# Nanobody variants against a bacterial DUF1330 domain-containing protein

Target, a bacterial DUF1330 domain-containing protein: MPAYVVITREKTRNQAQLDQYKELAPASFKDHPVVFRARHGRQEVLEGAASENILILEFPSYEEAQAWYQSQEYQEASKHRFQGGDYRIILTEGISAS

Starting nanobody (VHH): EVQLLESGGGEVQPGGSLRLSCAASGFTLSDYLMSWYRQAPGKQREWVSIISPKGYTLYAESVKGRFTISRDNAKNTLYLQMSSLRAEDTAVYYCARGDGDFENDTGGKFRDYWGQGTLVTVKP

The predicted pose of the binder on its target:
């Protein structure tokens, strides 16, 4: 079963920190089989909280997504994310593609 | 042709220092995310450090304060300055390049190029 990590940024607090996060975080994917399904494309909040940006990552399994999120490369980069903005990140199990 | 060649490994006493070099050819080193990894015998590869195109750096917790990643763009060379070396730093060290412009790579997988490695042995 594939899994998805949905990443939204609700508010920017410190652009310089976000710039570091955005430059550094991609290295965390080197050992993880990720596919990008949405990456900073056109978006519209139809209902609910504001969203400045959205990223949707697909992993082969829930456990692979957890391994990526918990990786030292990502955790070190994410310190800049915590200082840079308010995010909502949800990992969810997907369903098989048709 | 993209090539990465590590050098500077060797034997060192605990508390000693080494500088590793990674000569890059076939691309401009400063346009890419560049990383150091290491692999001790019988263990999985471990991330050590990264430098981004804009010069931002990260370090694994186990090496913070002891290792410094840097580059010389004129020589197209990546460095790892290691100090206060410990027995647990014994490993083969590899440099790696992140593949392409990650922010514009729609739907693709992140790819790396690796060097051959250079052995660092910290004597017990």
């Amino acid at each position: 079963m594939p899994a998805y990590v949905v990443i939204t940024r609700e508010k920017t607090r410190n652009q310089a920190q976000l710039d570091q996060y955005k430059e550094l975080a991609p290295a965390s994917f080197k050992d993880h089989p990720v596919v990008f399904r949405a990456r900073h494309g056109r978006q519209e909040v139809l209902e609910g909280a504001a969203s400045e940006n959205i990223l949707i990552l697909e992993f082969p399994s829930y456990e692979e997504a957890q391994a990526w999120y918990q990786s030292q490369e990502y955790q070190e980069a994410s310190k800049h994310r915590f200082q840079g903005g308010d995010y909502r990140i949800i990992l969810t199990e997907g369903i098989s593609a048709s | 042709e993209v090539q990465l060649l590590e050098s500077g490994g060797g034997e060192v006493q605990p508390g000693g220092s080494l500088r590793l070099s990674c000569a890059a050819s076939g691309f401009t080193l400063s346009d890419y995310l560049m990383s150091w990894y290491r692999q001790a015998p019988g263990k999985q590869r471990e991330w050590v450090s990264i430098i981004s195109p804009k010069g931002y750096t990260l370090y694994a917790e186990s090496v913070k304060g002891r290792f410094t990643i840097s580059r010389d763009n004129a020589k197209n060379t990546l460095y790892l300055q290691m100090s206060s070396l410990r027995a647990e730093d014994t490993a083969v060290y590899y440099c790696a390049r992140g593949d392409g412009d990650f922010e514009n790579d729609t739907g693709g997988k992140f790819r790396d190029y690796w060097g051959q490695g250079t052995l660092v042995t910290v004597k017990p």

The site lay mainly on two helical stretches of the target. The first ran from Gln20 to Lys30 and mixed charged residues with nonpolar Leu24, Pro26, Ala27 and Phe29. It faced the binder's CDR2 and CDR3 loops, and CDR3 also reached target Phe36 on a strand and Arg39 in a loop. The second stretch, around target Gln72 to Lys79, mostly met the binder's framework.

Residues are numbered sequentially along each chain, without an antibody numbering scheme. All structures and outcomes here were computed, and none was confirmed by experiment.

1. Gly108Leu, in CDR3, improved the modelled interface. The glycine had only grazed target Val34, whereas leucine lay against target Phe29 and Phe36. Covering these aromatic rings with a nonpolar side chain probably outweighed two losses elsewhere: the hydrogen bond from binder Tyr37 to target Glu73, and the contact of binder Asp112 with target Lys30. The swap was carried forward.

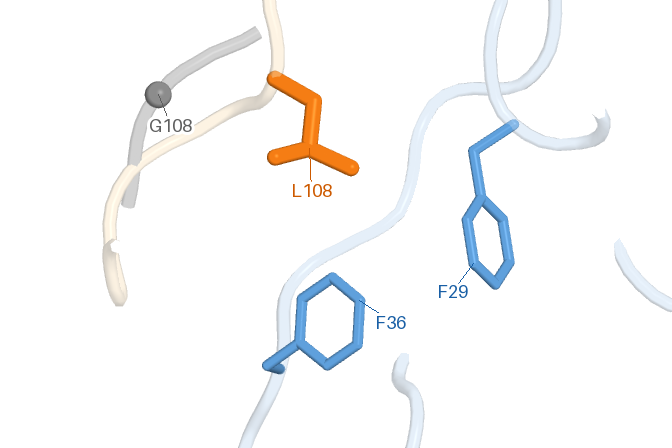
Gly108Leu beside target Phe29 and Phe36, with the old side chain in gray, the new one in orange and target residues in blue. Throughout, dashed lines are the polar contacts of just the one model drawn; the text counts only contacts that most of the models share.

2. Arg111Lys, in CDR3, left predicted affinity about level with the best design so far. Arginine had brushed target Lys30, and lysine kept the positive charge without a lasting contact. The two contacts lost in variant 1 returned, while binder Leu108 came away from target Phe29. Arg111 was retained.

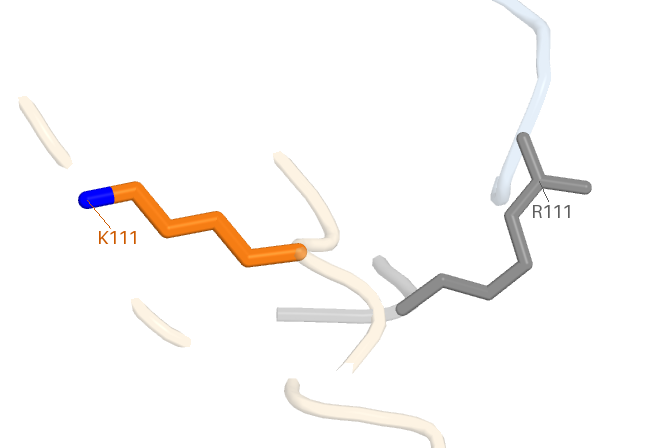
Arg111Lys, with no target residue near enough to be drawn.

3. Leu108Glu ranked worse than the best design so far. Leucine had covered target Phe29 and Phe36, but this variant could not be placed reliably on the target. A carboxylate is costly to remove from water and was probably a poor partner for those rings.

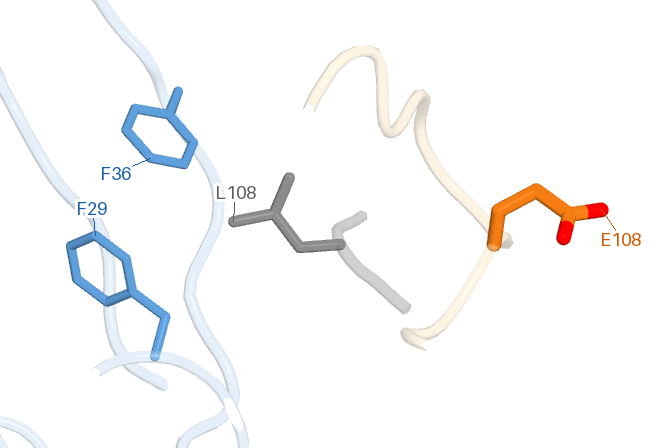
Leu108Glu laid onto the earlier design's pose, with target Phe29 and Phe36.

4. Glu103Asp, in CDR3, made no appreciable difference to the ranking. Glutamate had formed a salt bridge with target Arg39, which the shorter aspartate did not maintain. Meanwhile, binder Pro53 gained contact with target Glu23, and binder Asp112 with target Lys30. Either these gains compensated or the bridge was worth little. Glu103 stayed.

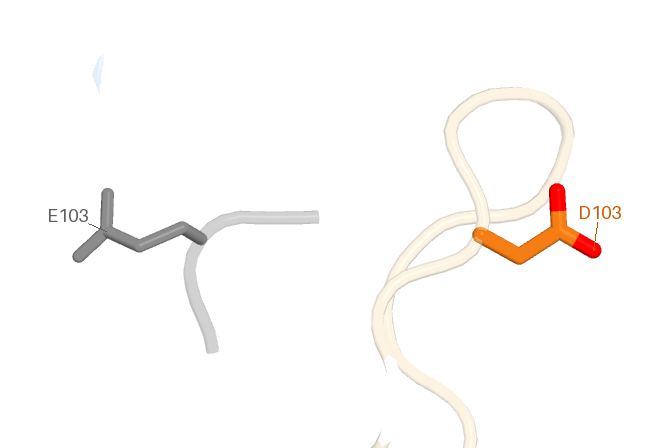
Glu103Asp, with no target residue in drawing range.

5. With Leu108Ser, predicted affinity fell. Serine held no steady contact where leucine had met target Phe29 and Phe36, although binder Pro53 settled against target Glu23. Since glycine, glutamate and serine all trailed leucine, position 108 appeared to need nonpolar bulk.

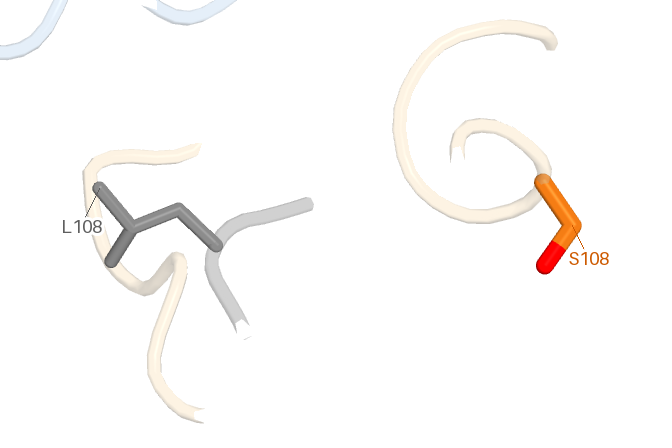
Leu108Ser, shown without target residues because none lay close enough.

6. Phe110Gly, in CDR3, made the modelled interface deteriorate sharply. The phenyl ring had rested on target Phe29 and Lys30, and without it the binding arrangement was uncertain. Glycine probably left that surface uncovered and may also have loosened the loop.

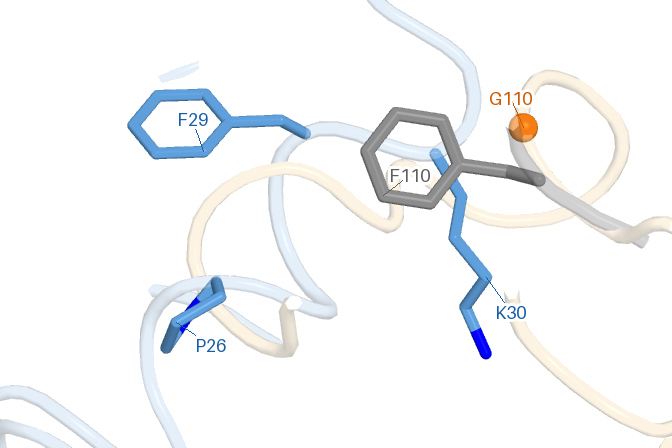
Phe110Gly on the earlier design's pose, with target Pro26, Phe29 and Lys30.

7. Arg111His was expected to be a far weaker binder than the best design so far. Arginine had made only marginal contact with target Lys30, and the variant had no dependable placement, so the contacts did not explain the drop. Because lysine was tolerated, a long, positively charged side chain may have helped to support the loop.

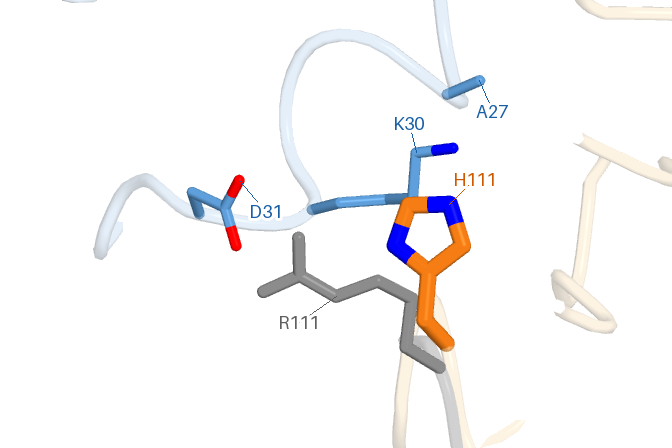
Arg111His overlaid on the earlier pose, near target Ala27, Lys30 and Asp31.

8. Leu33Lys, in CDR1, decreased predicted affinity greatly. Leucine had lightly touched target Glu23 and Ala27, and the variant's position on the target was unresolved. Although lysine can pair with a glutamate, burying its charge near the alanine may have cost more than any pairing returned.

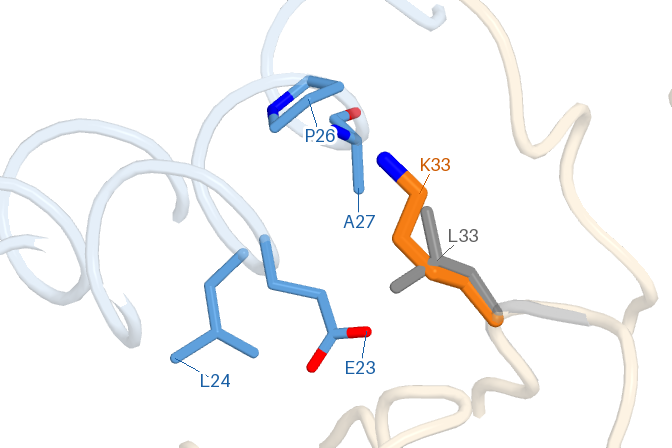
Leu33Lys on the earlier pose, with target Glu23, Leu24, Pro26 and Ala27.

9. Phe110Val ranked worse. Valine still lay against target Phe29 and Lys30, as phenylalanine had, and binder Asp112 regained contact with that lysine. The penalty was smaller than with glycine, suggesting that a small hydrophobic side chain did part of the ring's work.

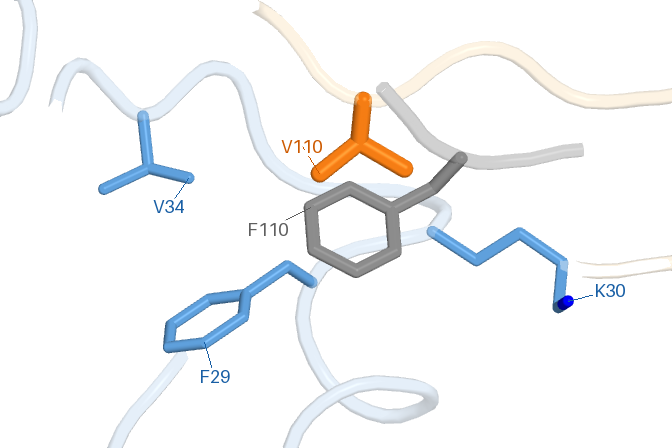
Phe110Val beside target Phe29, Lys30 and Val34.

10. Predicted affinity fell steeply with Tyr56Asp, in CDR2. Tyrosine had stretched across target Gln20, Glu23 and Leu24, while the aspartate's contacts could not be established. The swap probably removed a broad packing surface and also brought a negative charge close to target Glu23.

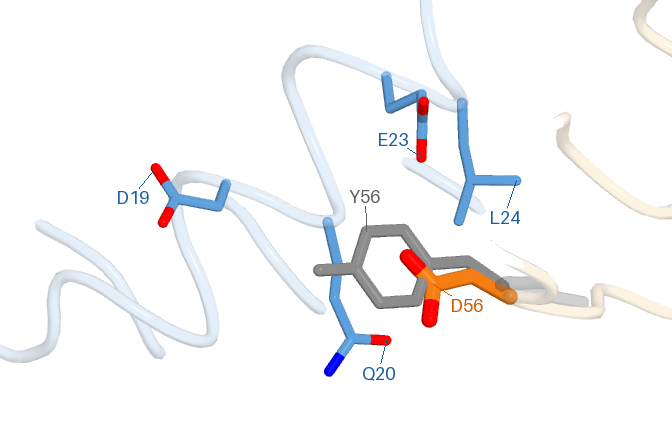
Tyr56Asp on the earlier pose, with target Asp19, Gln20, Glu23 and Leu24.

11. Tyr56Gln + Tyr59Gln, both in CDR2, ranked far worse. Binder Tyr56 had covered part of the first helical stretch, whereas Tyr59 had only skimmed target Glu76. No trustworthy arrangement emerged for the variant. Losing the ring at 56 was a plausible cause, consistent with variant 10, but the effects of the two swaps could not be separated.

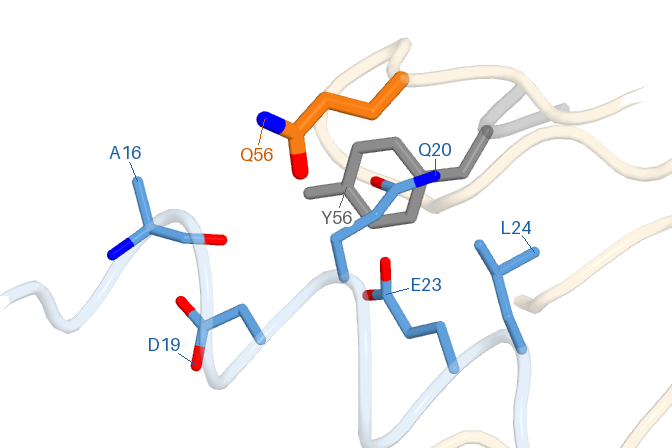
Tyr56Gln with target Ala16, Asp19, Gln20, Glu23 and Leu24.

12. With Pro53Asn + Phe102Tyr, in CDR2 and CDR3 respectively, the modelled interface deteriorated severely. Proline had just reached target Glu23. Phenylalanine had sat against target Pro26, Phe36 and Arg39, with a backbone hydrogen bond to the arginine. The new contacts were uncertain. Losing proline's rigidity, crowding the site with an added hydroxyl, or both could have been responsible.

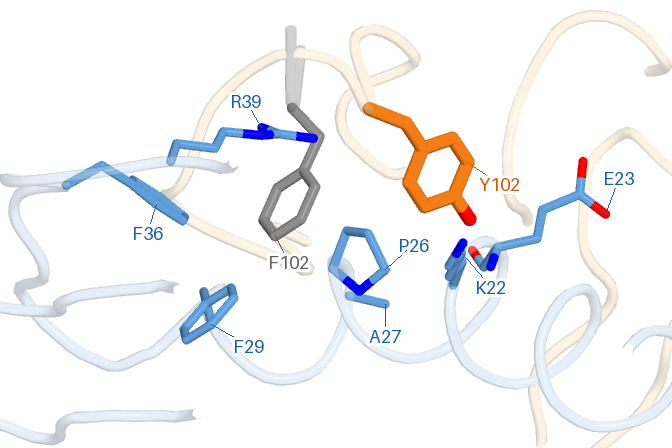
Phe102Tyr on the earlier pose, among target residues including Pro26, Phe29, Phe36 and Arg39.

13. Phe110Arg was expected to be a weaker binder. The ring's contacts with target Phe29 and Lys30 gave way to a poorly defined complex. Arginine's long stem may have supplied some nonpolar surface, but its positive tip was probably unwelcome beside the target lysine.

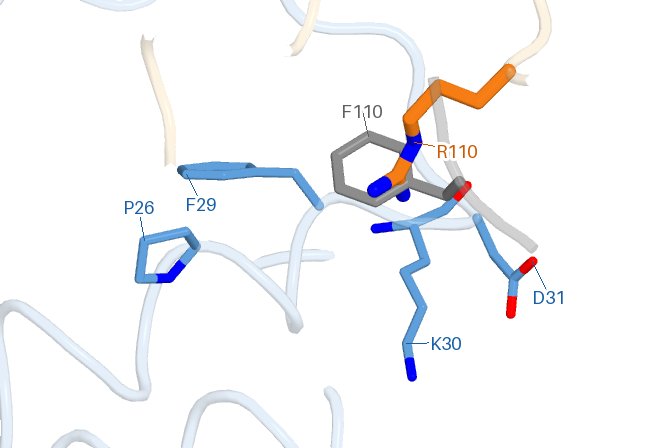
Phe110Arg overlaid on the earlier pose, with target Pro26, Phe29, Lys30 and Asp31.

14. Phe110Thr brought a large decrease in predicted affinity. This variant could not be positioned with confidence over target Phe29 and Lys30. Threonine resembles valine in shape, with a hydroxyl in place of one methyl group, so its larger penalty suggested that nonpolar surface mattered here as well as size.

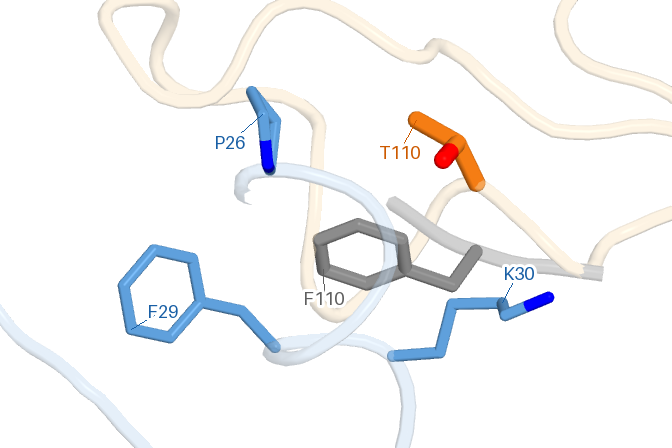
Phe110Thr on the earlier pose, beside target Pro26, Phe29 and Lys30.

15. Ser52Arg + Phe102Arg ranked far worse than the best design so far. The CDR2 serine had hydrogen-bonded to target Glu23, and the phenylalanine had lain against target Pro26, Phe36 and Arg39. Neither new side chain could be located reliably. Arginine may have been too large at 52, or repelled by target Arg39 at 102, but neither swap was tried alone.

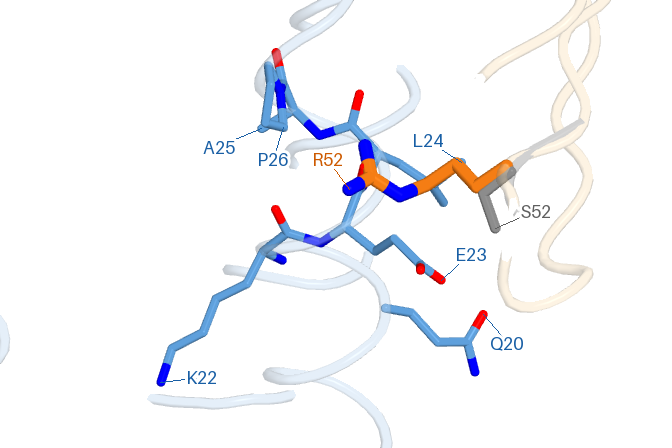
Ser52Arg on the earlier pose, with target residues including Gln20, Glu23, Leu24 and Pro26.

16. With Gly98Tyr + Gly107Arg, both in CDR3, predicted affinity rose. Neither glycine had made a steady contact. Tyrosine lay against target Pro26, Ala27 and Lys30 and hydrogen-bonded to the proline's backbone, while arginine grazed target Val34 and Val35. Binder Pro53 also closed onto target Glu23. Filling unused space along the helix may have helped, although the gain could be assigned only to the pair. Both swaps were carried forward alongside Leu108.

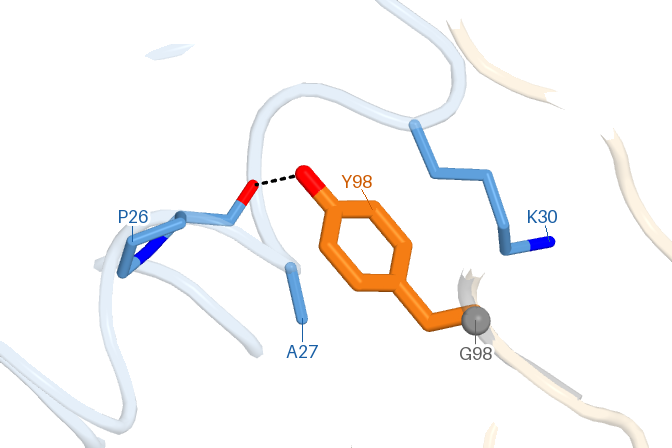
Gly98Tyr with target Pro26, Ala27 and Lys30.

17. Asp112Leu, in CDR3, increased predicted affinity over the best design so far, now variant 16. Aspartate had scarcely reached target Lys30, whereas leucine rested against it, plausibly along the hydrocarbon part of its side chain. Binder Phe110 gained contact with target Pro26, while binder Phe102 lost both its contact with that proline and its backbone hydrogen bond to target Arg39. The swap was kept.

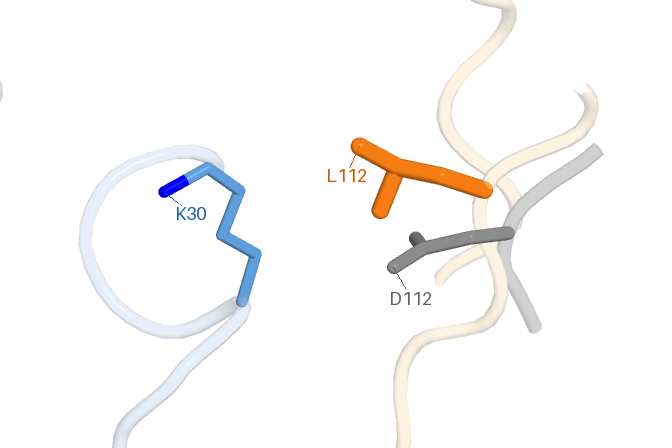
Asp112Leu beside target Lys30.

The best design overall was variant 17, which carried Gly98Tyr + Gly107Arg + Gly108Leu + Asp112Leu. It ranked far better than the start, and its interface was predicted with confidence.

Final sequence: EVQLLESGGGEVQPGGSLRLSCAASGFTLSDYLMSWYRQAPGKQREWVSIISPKGYTLYAESVKGRFTISRDNAKNTLYLQMSSLRAEDTAVYYCARYDGDFENDTRLKFRLYWGQGTLVTVKP

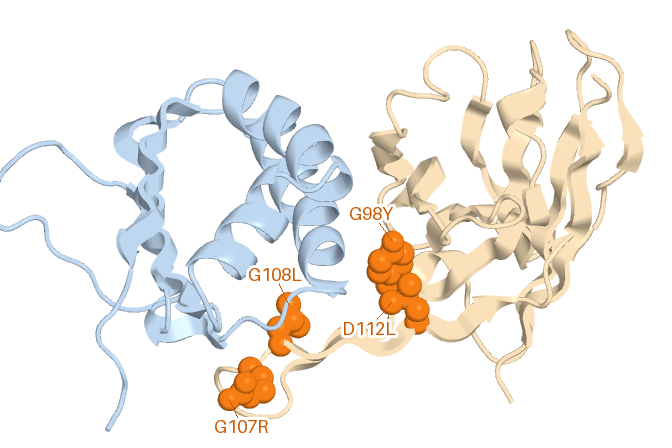
The whole final complex, with the target in pale blue, the binder in pale orange and the side chains that differ from the start as orange spheres.

Against this target, the predictions favored a CDR3 that covered target Pro26, Ala27, Phe29, Lys30 and Phe36 with hydrophobic side chains. Single swaps supported leucine at binder position 108, phenylalanine at 110 and leucine at 112, where nonpolar packing beside a lysine outranked an opposite charge. Binder Tyr98 and Arg107 were favored as a pair.

Elsewhere on the binder, the predictions favored keeping nonpolar Leu33, aromatic Tyr56 and either arginine or lysine at 111. Small, hydrogen-bonding Ser52, rigid Pro53, and aromatic Tyr59 and Phe102 also seemed worth retaining, though only paired swaps tested them. Binder Trp47, Leu58, Glu61 and Lys64 met the second helical stretch and were never varied. The changes to avoid, by these predictions, were small or charged side chains at 108 and 110, a charge at 33, histidine at 111 and loss of the ring at 56.